Target, the LTD domain of Caenorhabditis elegans intermediate filament protein ifa-2: SRTSYQRSAKGNVAIKETSPEGKFVILENTHRAKEEPLGDWKLKRKIDGKREIVFTFPSDYILHPFQSVKIFARGQGIANPPEVLIFEGDETFGVGANVQTILYNNKGEERATHIQRQ

Starting antibody Fv, numbered sequentially along each chain: VH: QVQLVQSGAEVKKPGSSVKVSCKASGYTFTEGSISWVRQAPGQGLEWIGGIILFNDLTNYNAKFQGRVTITVDKSTTTAYMELSSLRSEDTAVYFCARRRLFSSARGLDVWGQGTTVTVSS VL: DIQMTQSPSSLSASVGDRVTITCKASQSIDDRLAWYQQKPGKAPKFLIYAASKLQSGVPDRFSGSGSGTDFTLTISSLQPEDFATYFCQQSLEYPWTFGQGTKLEIK

Predicted complex (target, then binder):
Amino acid sequence: SRTSYQRSAKGNVAIKETSPEGKFVILENTHRAKEEPLGDWKLKRKIDGKREIVFTFPSDYILHPFQSVKIFARGQGIANPPEVLIFEGDETFGVGANVQTILYNNKGEERATHIQRQ
Amino acid sequence: QVQLVQSGAEVKKPGSSVKVSCKASGYTFTEGSISWVRQAPGQGLEWIGGIILFNDLTNYNAKFQGRVTITVDKSTTTAYMELSSLRSEDTAVYFCARRRLFSSARGLDVWGQGTTVTVSS
Amino acid sequence: DIQMTQSPSSLSASVGDRVTITCKASQSIDDRLAWYQQKPGKAPKFLIYAASKLQSGVPDRFSGSGSGTDFTLTISSLQPEDFATYFCQQSLEYPWTFGQGTKLEIK
Repeated sequence: SRTSYQRSAKGNVAIKETSPEGKFVILENTHRAKEEPLGDWKLKRKIDGKREIVFTFPSDYILHPFQSVKIFARGQGIANPPEVLIFEGDETFGVGANVQTILYNNKGEERATHIQRQ
Repeated sequence: QVQLVQSGAEVKKPGSSVKVSCKASGYTFTEGSISWVRQAPGQGLEWIGGIILFNDLTNYNAKFQGRVTITVDKSTTTAYMELSSLRSEDTAVYFCARRRLFSSARGLDVWGQGTTVTVSS
Repeated sequence: DIQMTQSPSSLSASVGDRVTITCKASQSIDDRLAWYQQKPGKAPKFLIYAASKLQSGVPDRFSGSGSGTDFTLTISSLQPEDFATYFCQQSLEYPWTFGQGTKLEIK
């Protein structure tokens, strides 16, 4: 009746959670045995079809088997690499009724989605 | 000084178990993984299993079919590998080796000195 | 499991020679390939990661190349301390697997 969420992933990296308050995004590696190099991968959020927010992973970043990574907007948490990263571009990941969060690999291919609809 | 120091040589009878220790020092233990690798006389390297220390996730080579257990004591920064139901084919040098989880240098960059395990009747 | 096959099993060479060792994976491993050097009675020494990147302190006469299934280790001008056994290892997924080794001997 209020908010619905839809998630998908083409591989082993999923968008586990997005904060409704725009504070953070959580990704996870869902495979017990495969490392996922995410160097230069991009997490893009489109808020109500208007604003786009982009976080880029460090070039040597690896998401290890069953590892989660929590990415806070600036000022919303304390960095603790590699498990907690900071998006330095803004104090928010954005808040809206319809929010599309998409993970792109370093070739620009869509690998995971998290869609919020009100 | 990053260092992995292993327990001493073991002589065992078939059917028994061996537990080899690997004491880590000189780095933050939970930022790495520990793998166990063995080498039979005159032979190549065989990965036995490993543990990722930030989440305690273990993975094992299926060849050992539940005969191996890898554990850690984080308070002493020591990893252990226990191999049970020993056979003569298990005679080998057993190495522990570290992989840094959050570094561009992605490989087993520090190795213990090896522990010789001899299985004979 | 991903099988790693090295060739040759052994080779003889002289100081100053250019030497190439190959490693083949049973399925694509992208660039998730490491090389190690081992001298008798010693633990392996980490040389190359990500197929082509040199570990700190490794002489630049060592180089690696390849992606997918076919990889090479090259020593451009062999030195006396390079006579050893070399192993490739895939790090795409557990279990990690090694090639059977290539013994490099002095001619």

All structures and binding changes here were predicted by computation, not measured.

## Mutant 1

Heavy-chain T58→Q left predicted binding about the same, so the starting design remained the current lead. This CDR-H2 residue hydrogen-bonded to target R32 through its backbone both before and after, which probably made the side chain unimportant.

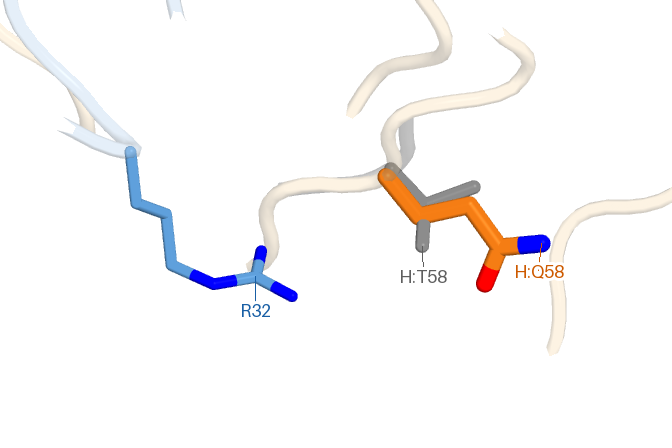
Heavy-chain T58→Q beside target R32, with the old side chain gray, the new one orange and the target blue. Throughout, dashed lines are the polar contacts of just the one model drawn; the discussion ignores those that don't recur across predictions.

## Mutant 2

Heavy-chain L57→K weakened predicted binding and was dropped. The CDR-H2 leucine had rested against target R32, P65 and F66, whereas lysine reached only F66. Heavy-chain N55 also lost its hydrogen bond to the target P65 backbone. A flexible, charged side chain seemed a poor match for these nonpolar rings and the positive arginine.

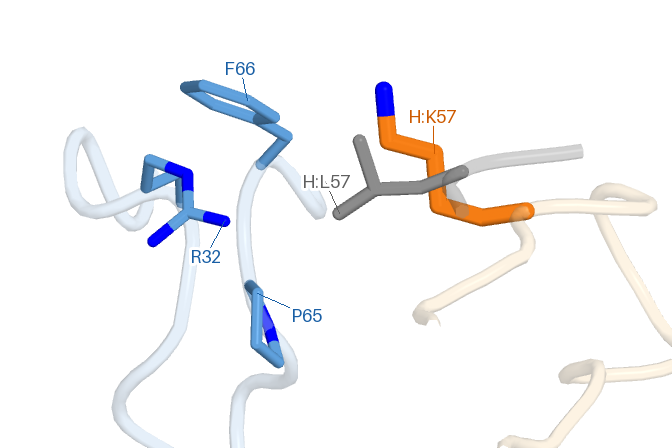
Heavy-chain L57→K with target R32, P65 and F66.

## Mutant 3

With light-chain E93→I, predicted binding was stronger, and this mutant became the current lead. The CDR-L3 glutamate had lain against target K34, and isoleucine touched both A33 and K34. The added nonpolar contact may have helped in this particular background.

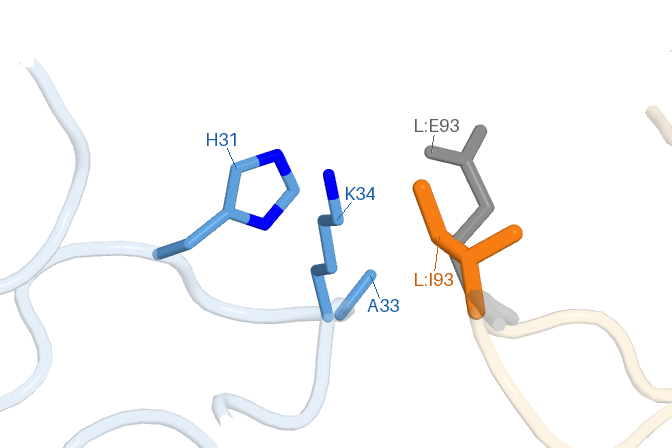
Light-chain E93→I with target H31, A33 and K34.

## Mutant 4

Heavy-chain L108→M + light-chain D31→N + K53→N + L92→H made predicted binding slightly stronger, and all four edits were kept. Only light-chain position 92 touched the target steadily, and histidine preserved leucine's contact with target K34 and its backbone hydrogen bond to E35. Elsewhere, heavy-chain F54 gained target E83 and heavy-chain F102 gained target Y61 and P81, while heavy-chain R106 left target I62. No single edit could be credited.

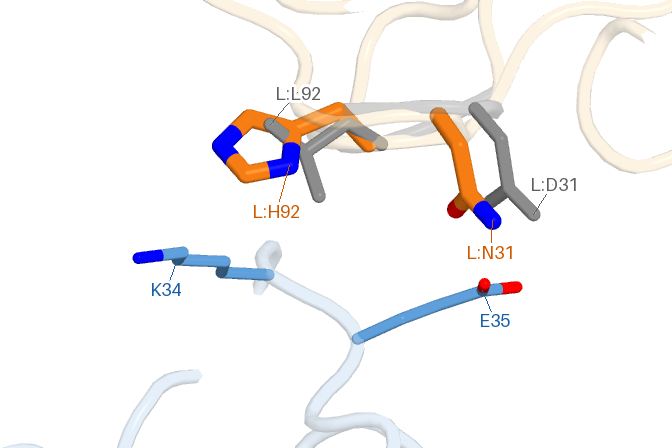
Light-chain L92→H + D31→N with target K34 and E35.

## Mutant 5

Heavy-chain T58→I + R100→N + F102→I + A105→P gave stronger predicted binding and became the current lead. In CDR-H3, alanine 105 had only grazed target I62, but proline sat against I62 and H64. Isoleucine 102 kept only target P81 of the four residues phenylalanine had touched, giving up Y61, P82 and L85. Heavy-chain position 58 retained its backbone bond, and position 100 still had no steady contact.

Heavy-chain S104 gained a hydrogen bond to target D60, while heavy-chain L101 lost its backbone bond to target H64. Proline may have stiffened the loop in a useful shape, but its effect was not isolated.

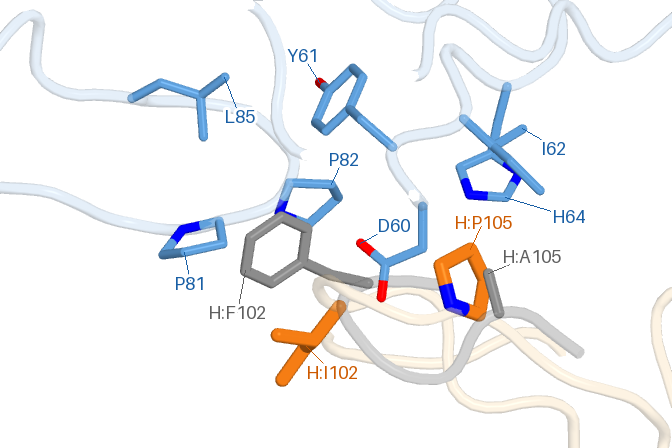
Heavy-chain F102→I + A105→P with target D60, Y61, I62, H64, P81, P82 and L85.

## Mutant 6

Heavy-chain N55→V + light-chain R32→V + S91→K + I93→L made predicted binding far weaker and was discarded. The mutant could not be placed reliably, leaving its contacts unknown. In the current lead, heavy-chain N55 hydrogen-bonded to the target P65 backbone and light-chain R32 formed a salt bridge with target E35. A valine side chain could do neither, which plausibly contributed.

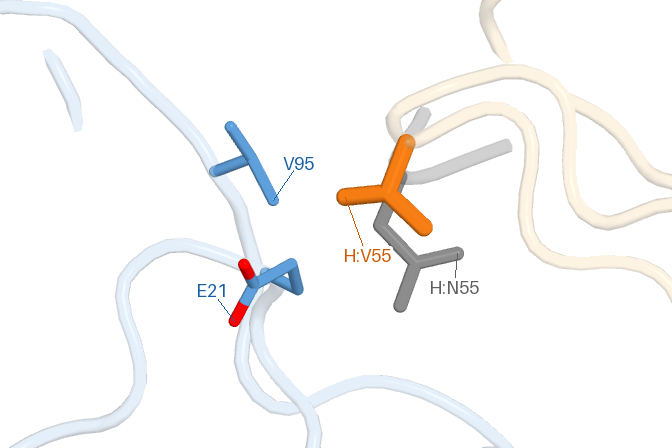
Heavy-chain N55→V with target E21 and V95, the old binder overlaid on the new pose.

## Mutant 7

The reversal light-chain I93→E left predicted binding essentially unchanged, and isoleucine stayed. Glutamate now touched both target A33 and K34, as isoleucine did. The advantage seen in mutant 3 therefore appeared to depend on the surrounding sequence.

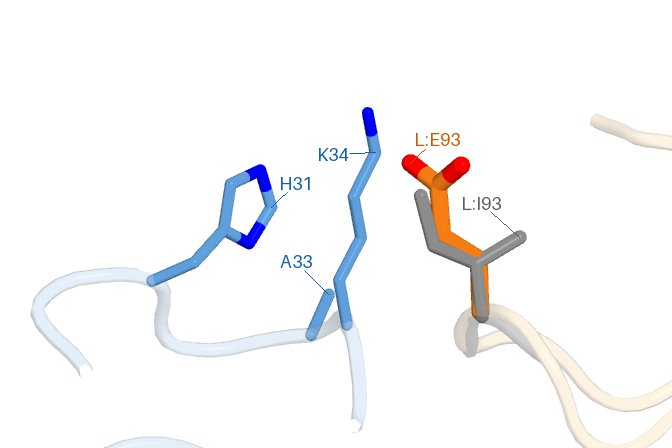
Light-chain I93→E with target H31, A33 and K34.

## Mutant 8

After heavy-chain I52→N + F54→R + P105→Q + light-chain Y94→D, predicted binding was much weaker, and the edits were dropped. No trustworthy pose emerged. Heavy-chain F54 had covered target H64, Q67, P82 and E83, and the other three residues had between them covered target A33, I62, H64 and P65. Making all four polar or charged probably removed too much nonpolar contact.

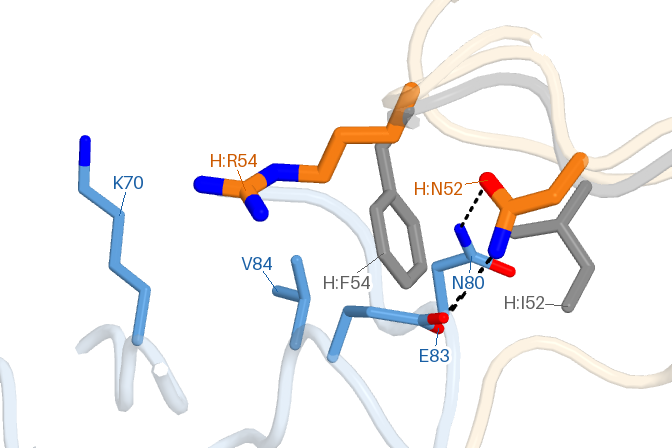
Heavy-chain F54→R + I52→N with target K70, N80, E83 and V84, the old binder overlaid on the new pose.

## Mutant 9

Light-chain H92→D made little difference to predicted binding and was not kept. Aspartate retained the backbone bond to target E35 and turned the contact with target K34 into a salt bridge. However, light-chain R32 lost its own bridge to E35 and sat near the similarly charged K34, so the changes may have cancelled.

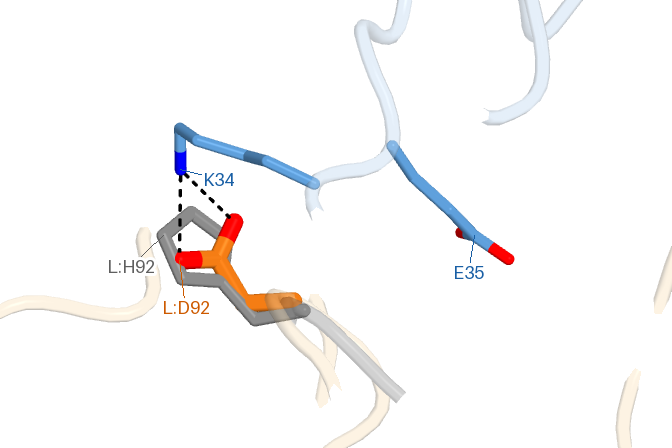
Light-chain H92→D with target K34 and E35.

## Mutant 10

Light-chain S91→N roughly matched the current lead in predicted binding, so serine stayed. Both side chains only brushed target E35, suggesting that either small polar residue fitted.

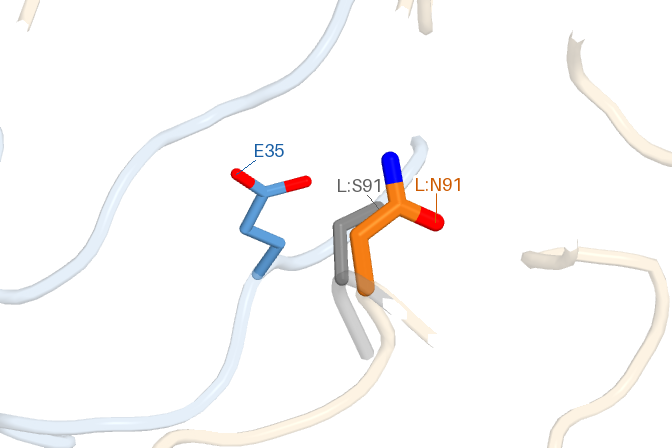
Light-chain S91→N with target E35.

## Mutant 11

Heavy-chain F54→A + N59→Y + P105→F + light-chain S91→N weakened predicted binding sharply and was set aside. The pose was too uncertain to interpret. Alanine removed the broad aromatic contact at heavy-chain 54, while bulky rings replaced an asparagine bonded to the target R32 backbone and a proline lying on target I62 and H64. The heavy-chain edits were the likelier cause, since the light-chain edit had been neutral alone.

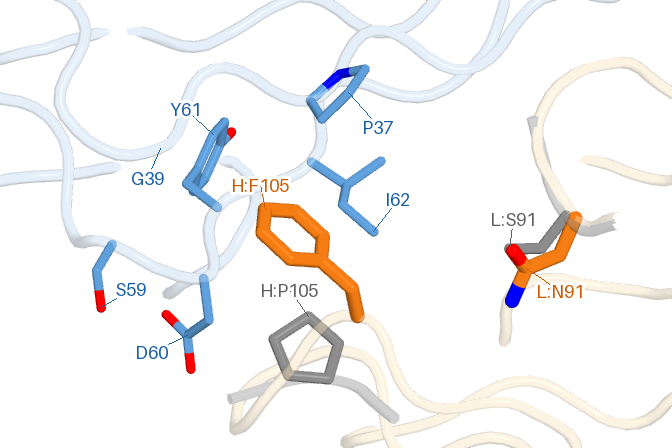
Heavy-chain P105→F + light-chain S91→N with target P37, G39 and S59 to I62, the old binder overlaid on the new pose.

## Mutant 12

With heavy-chain F54→H + N55→V + N59→W + P105→V, predicted binding was far weaker, and the current lead stood. There was no dependable pose. Replacing both CDR-H2 asparagines may have cost their hydrogen bonds to the target backbone at P65 and R32, though the other two edits also altered contact residues.

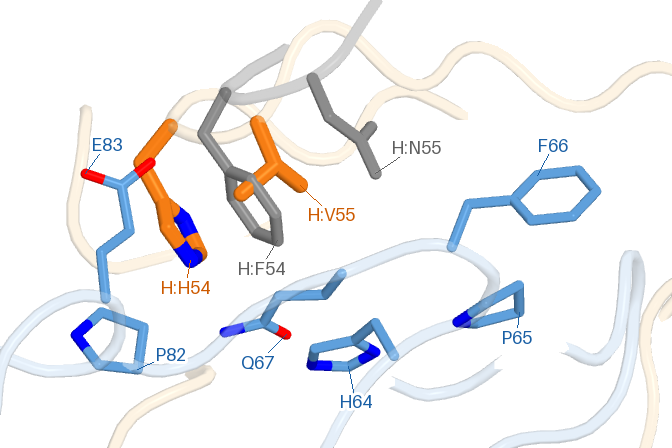
Heavy-chain F54→H + N55→V with target H64 to Q67, P82 and E83.

## Mutant 13

Heavy-chain I58→W + S103→N + light-chain R32→H + I93→L greatly weakened predicted binding and was rejected. Tryptophan lost the backbone bond to target R32 that threonine, glutamine and isoleucine had all made, perhaps because its bulk shifted the loop. Histidine touched target P37 and I62 but replaced the salt bridge to E35 with a hydrogen bond. Light-chain position 93 kept its contacts, and heavy-chain 103 stayed marginal. Heavy-chain L101 and P105 both left target H64, so several losses may have added up.

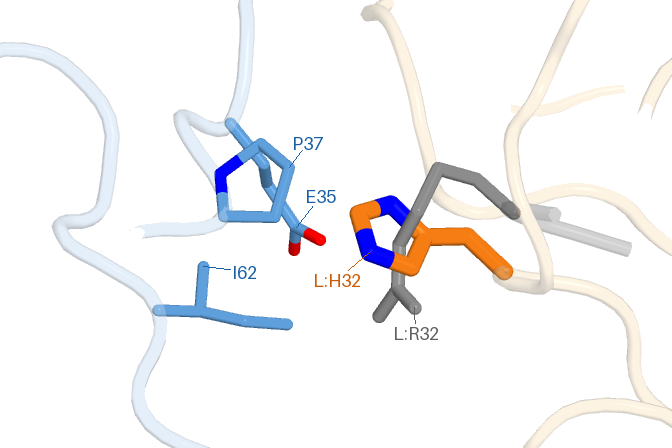
Light-chain R32→H with target E35, P37 and I62.

## Mutant 14

Heavy-chain N55→L + L101→M + P105→N + light-chain S91→N gave much weaker predicted binding and was not carried forward. Its placement on the target was unreliable. Leucine could not supply asparagine's hydrogen bond to target P65, and both CDR-H3 residues resting on target H64 changed at once. Either change could have contributed.

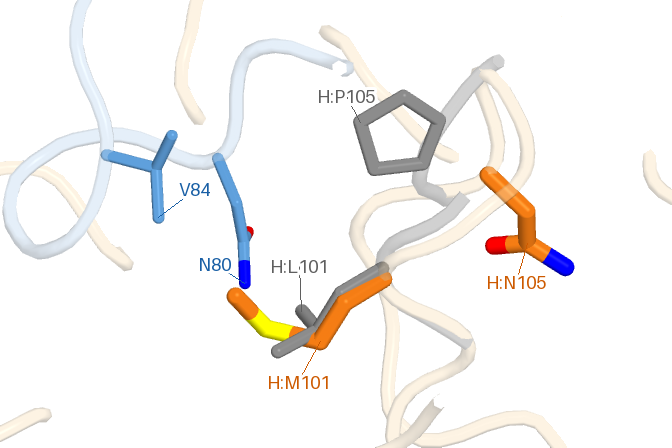
Heavy-chain L101→M + P105→N with target N80 and V84, the old binder overlaid on the new pose.

## Mutant 15

Heavy-chain L101→S led to weaker predicted binding, so leucine stayed. Serine still touched target H64 and even hydrogen-bonded to it. However, heavy-chain L57 lost target R32 and F66, and heavy-chain N59 lost its bond to the target R32 backbone. Leucine's bulk may have helped seat the rest of the interface.

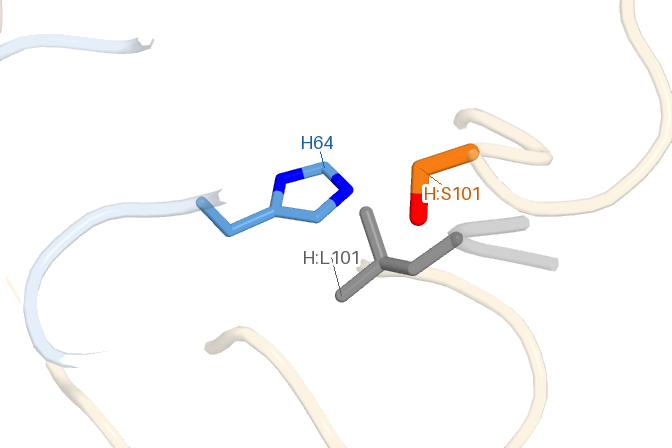
Heavy-chain L101→S with target H64.

## Mutant 16

Heavy-chain E31→T strengthened predicted binding and was kept. Neither residue at this CDR-H1 position touched the target steadily, so direct contacts did not explain the gain.

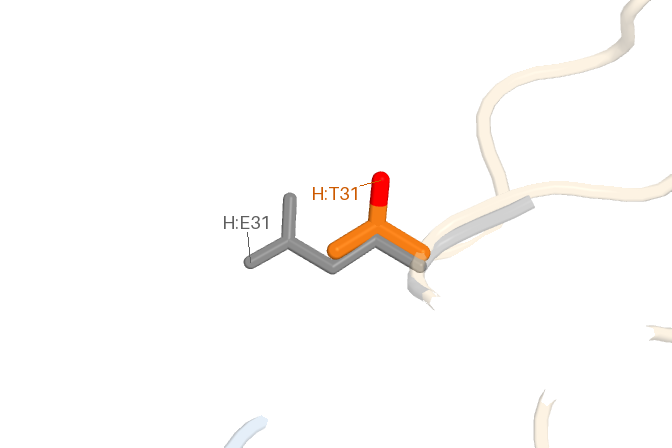
Heavy-chain E31→T, with no target residue near enough to draw.

## What the predictions favored

Mutant 16 was the best design overall, with a confidently modelled interface and far stronger predicted binding than the start. It carried heavy-chain E31→T + T58→I + R100→N + F102→I + A105→P + L108→M and light-chain D31→N + K53→N + L92→H + E93→I.

Final design: VH: QVQLVQSGAEVKKPGSSVKVSCKASGYTFTTGSISWVRQAPGQGLEWIGGIILFNDLINYNAKFQGRVTITVDKSTTTAYMELSSLRSEDTAVYFCARRNLISSPRGMDVWGQGTTVTVSS VL: DIQMTQSPSSLSASVGDRVTITCKASQSIDNRLAWYQQKPGKAPKFLIYAASNLQSGVPDRFSGSGSGTDFTLTISSLQPEDFATYFCQQSHIYPWTFGQGTKLEIK

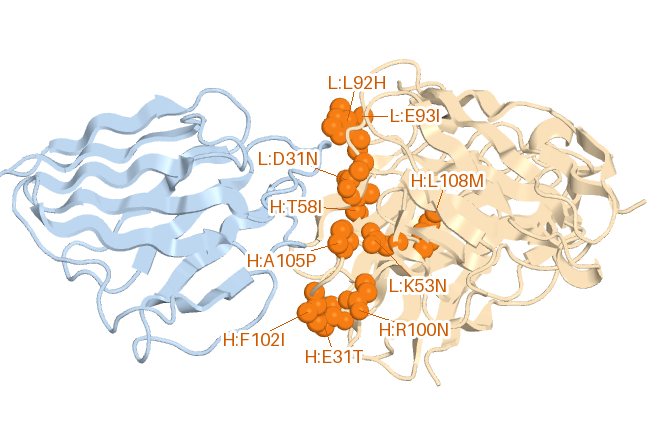
The final complex, with the target pale blue, the binder pale orange and side chains changed from the start as orange spheres.

The predictions favored nonpolar cover for the target's I62 to Q67 stretch: an aromatic ring at heavy-chain 54, aliphatic side chains at 52, 57 and 101, and proline at 105. Around these, heavy-chain N55 and N59 hydrogen-bonded to the target backbone, and heavy-chain S104 to target D60. Target E35 was met by positive charges from heavy-chain R99 and light-chain R32, while the backbone of light-chain 92 and 94 paired with target E35 and A33.

Of these preferences, only the leucines at heavy-chain 57 and 101 were supported by single edits, and the rest were inferred from contacts or combined edits. Heavy-chain 58 and light-chain 91 to 93 tolerated some variation. The predictions argued against charged or small polar residues in the nonpolar patch, and against combinations that removed the CDR-H2 asparagines, the heavy-chain F54 ring or the light-chain arginine facing target E35.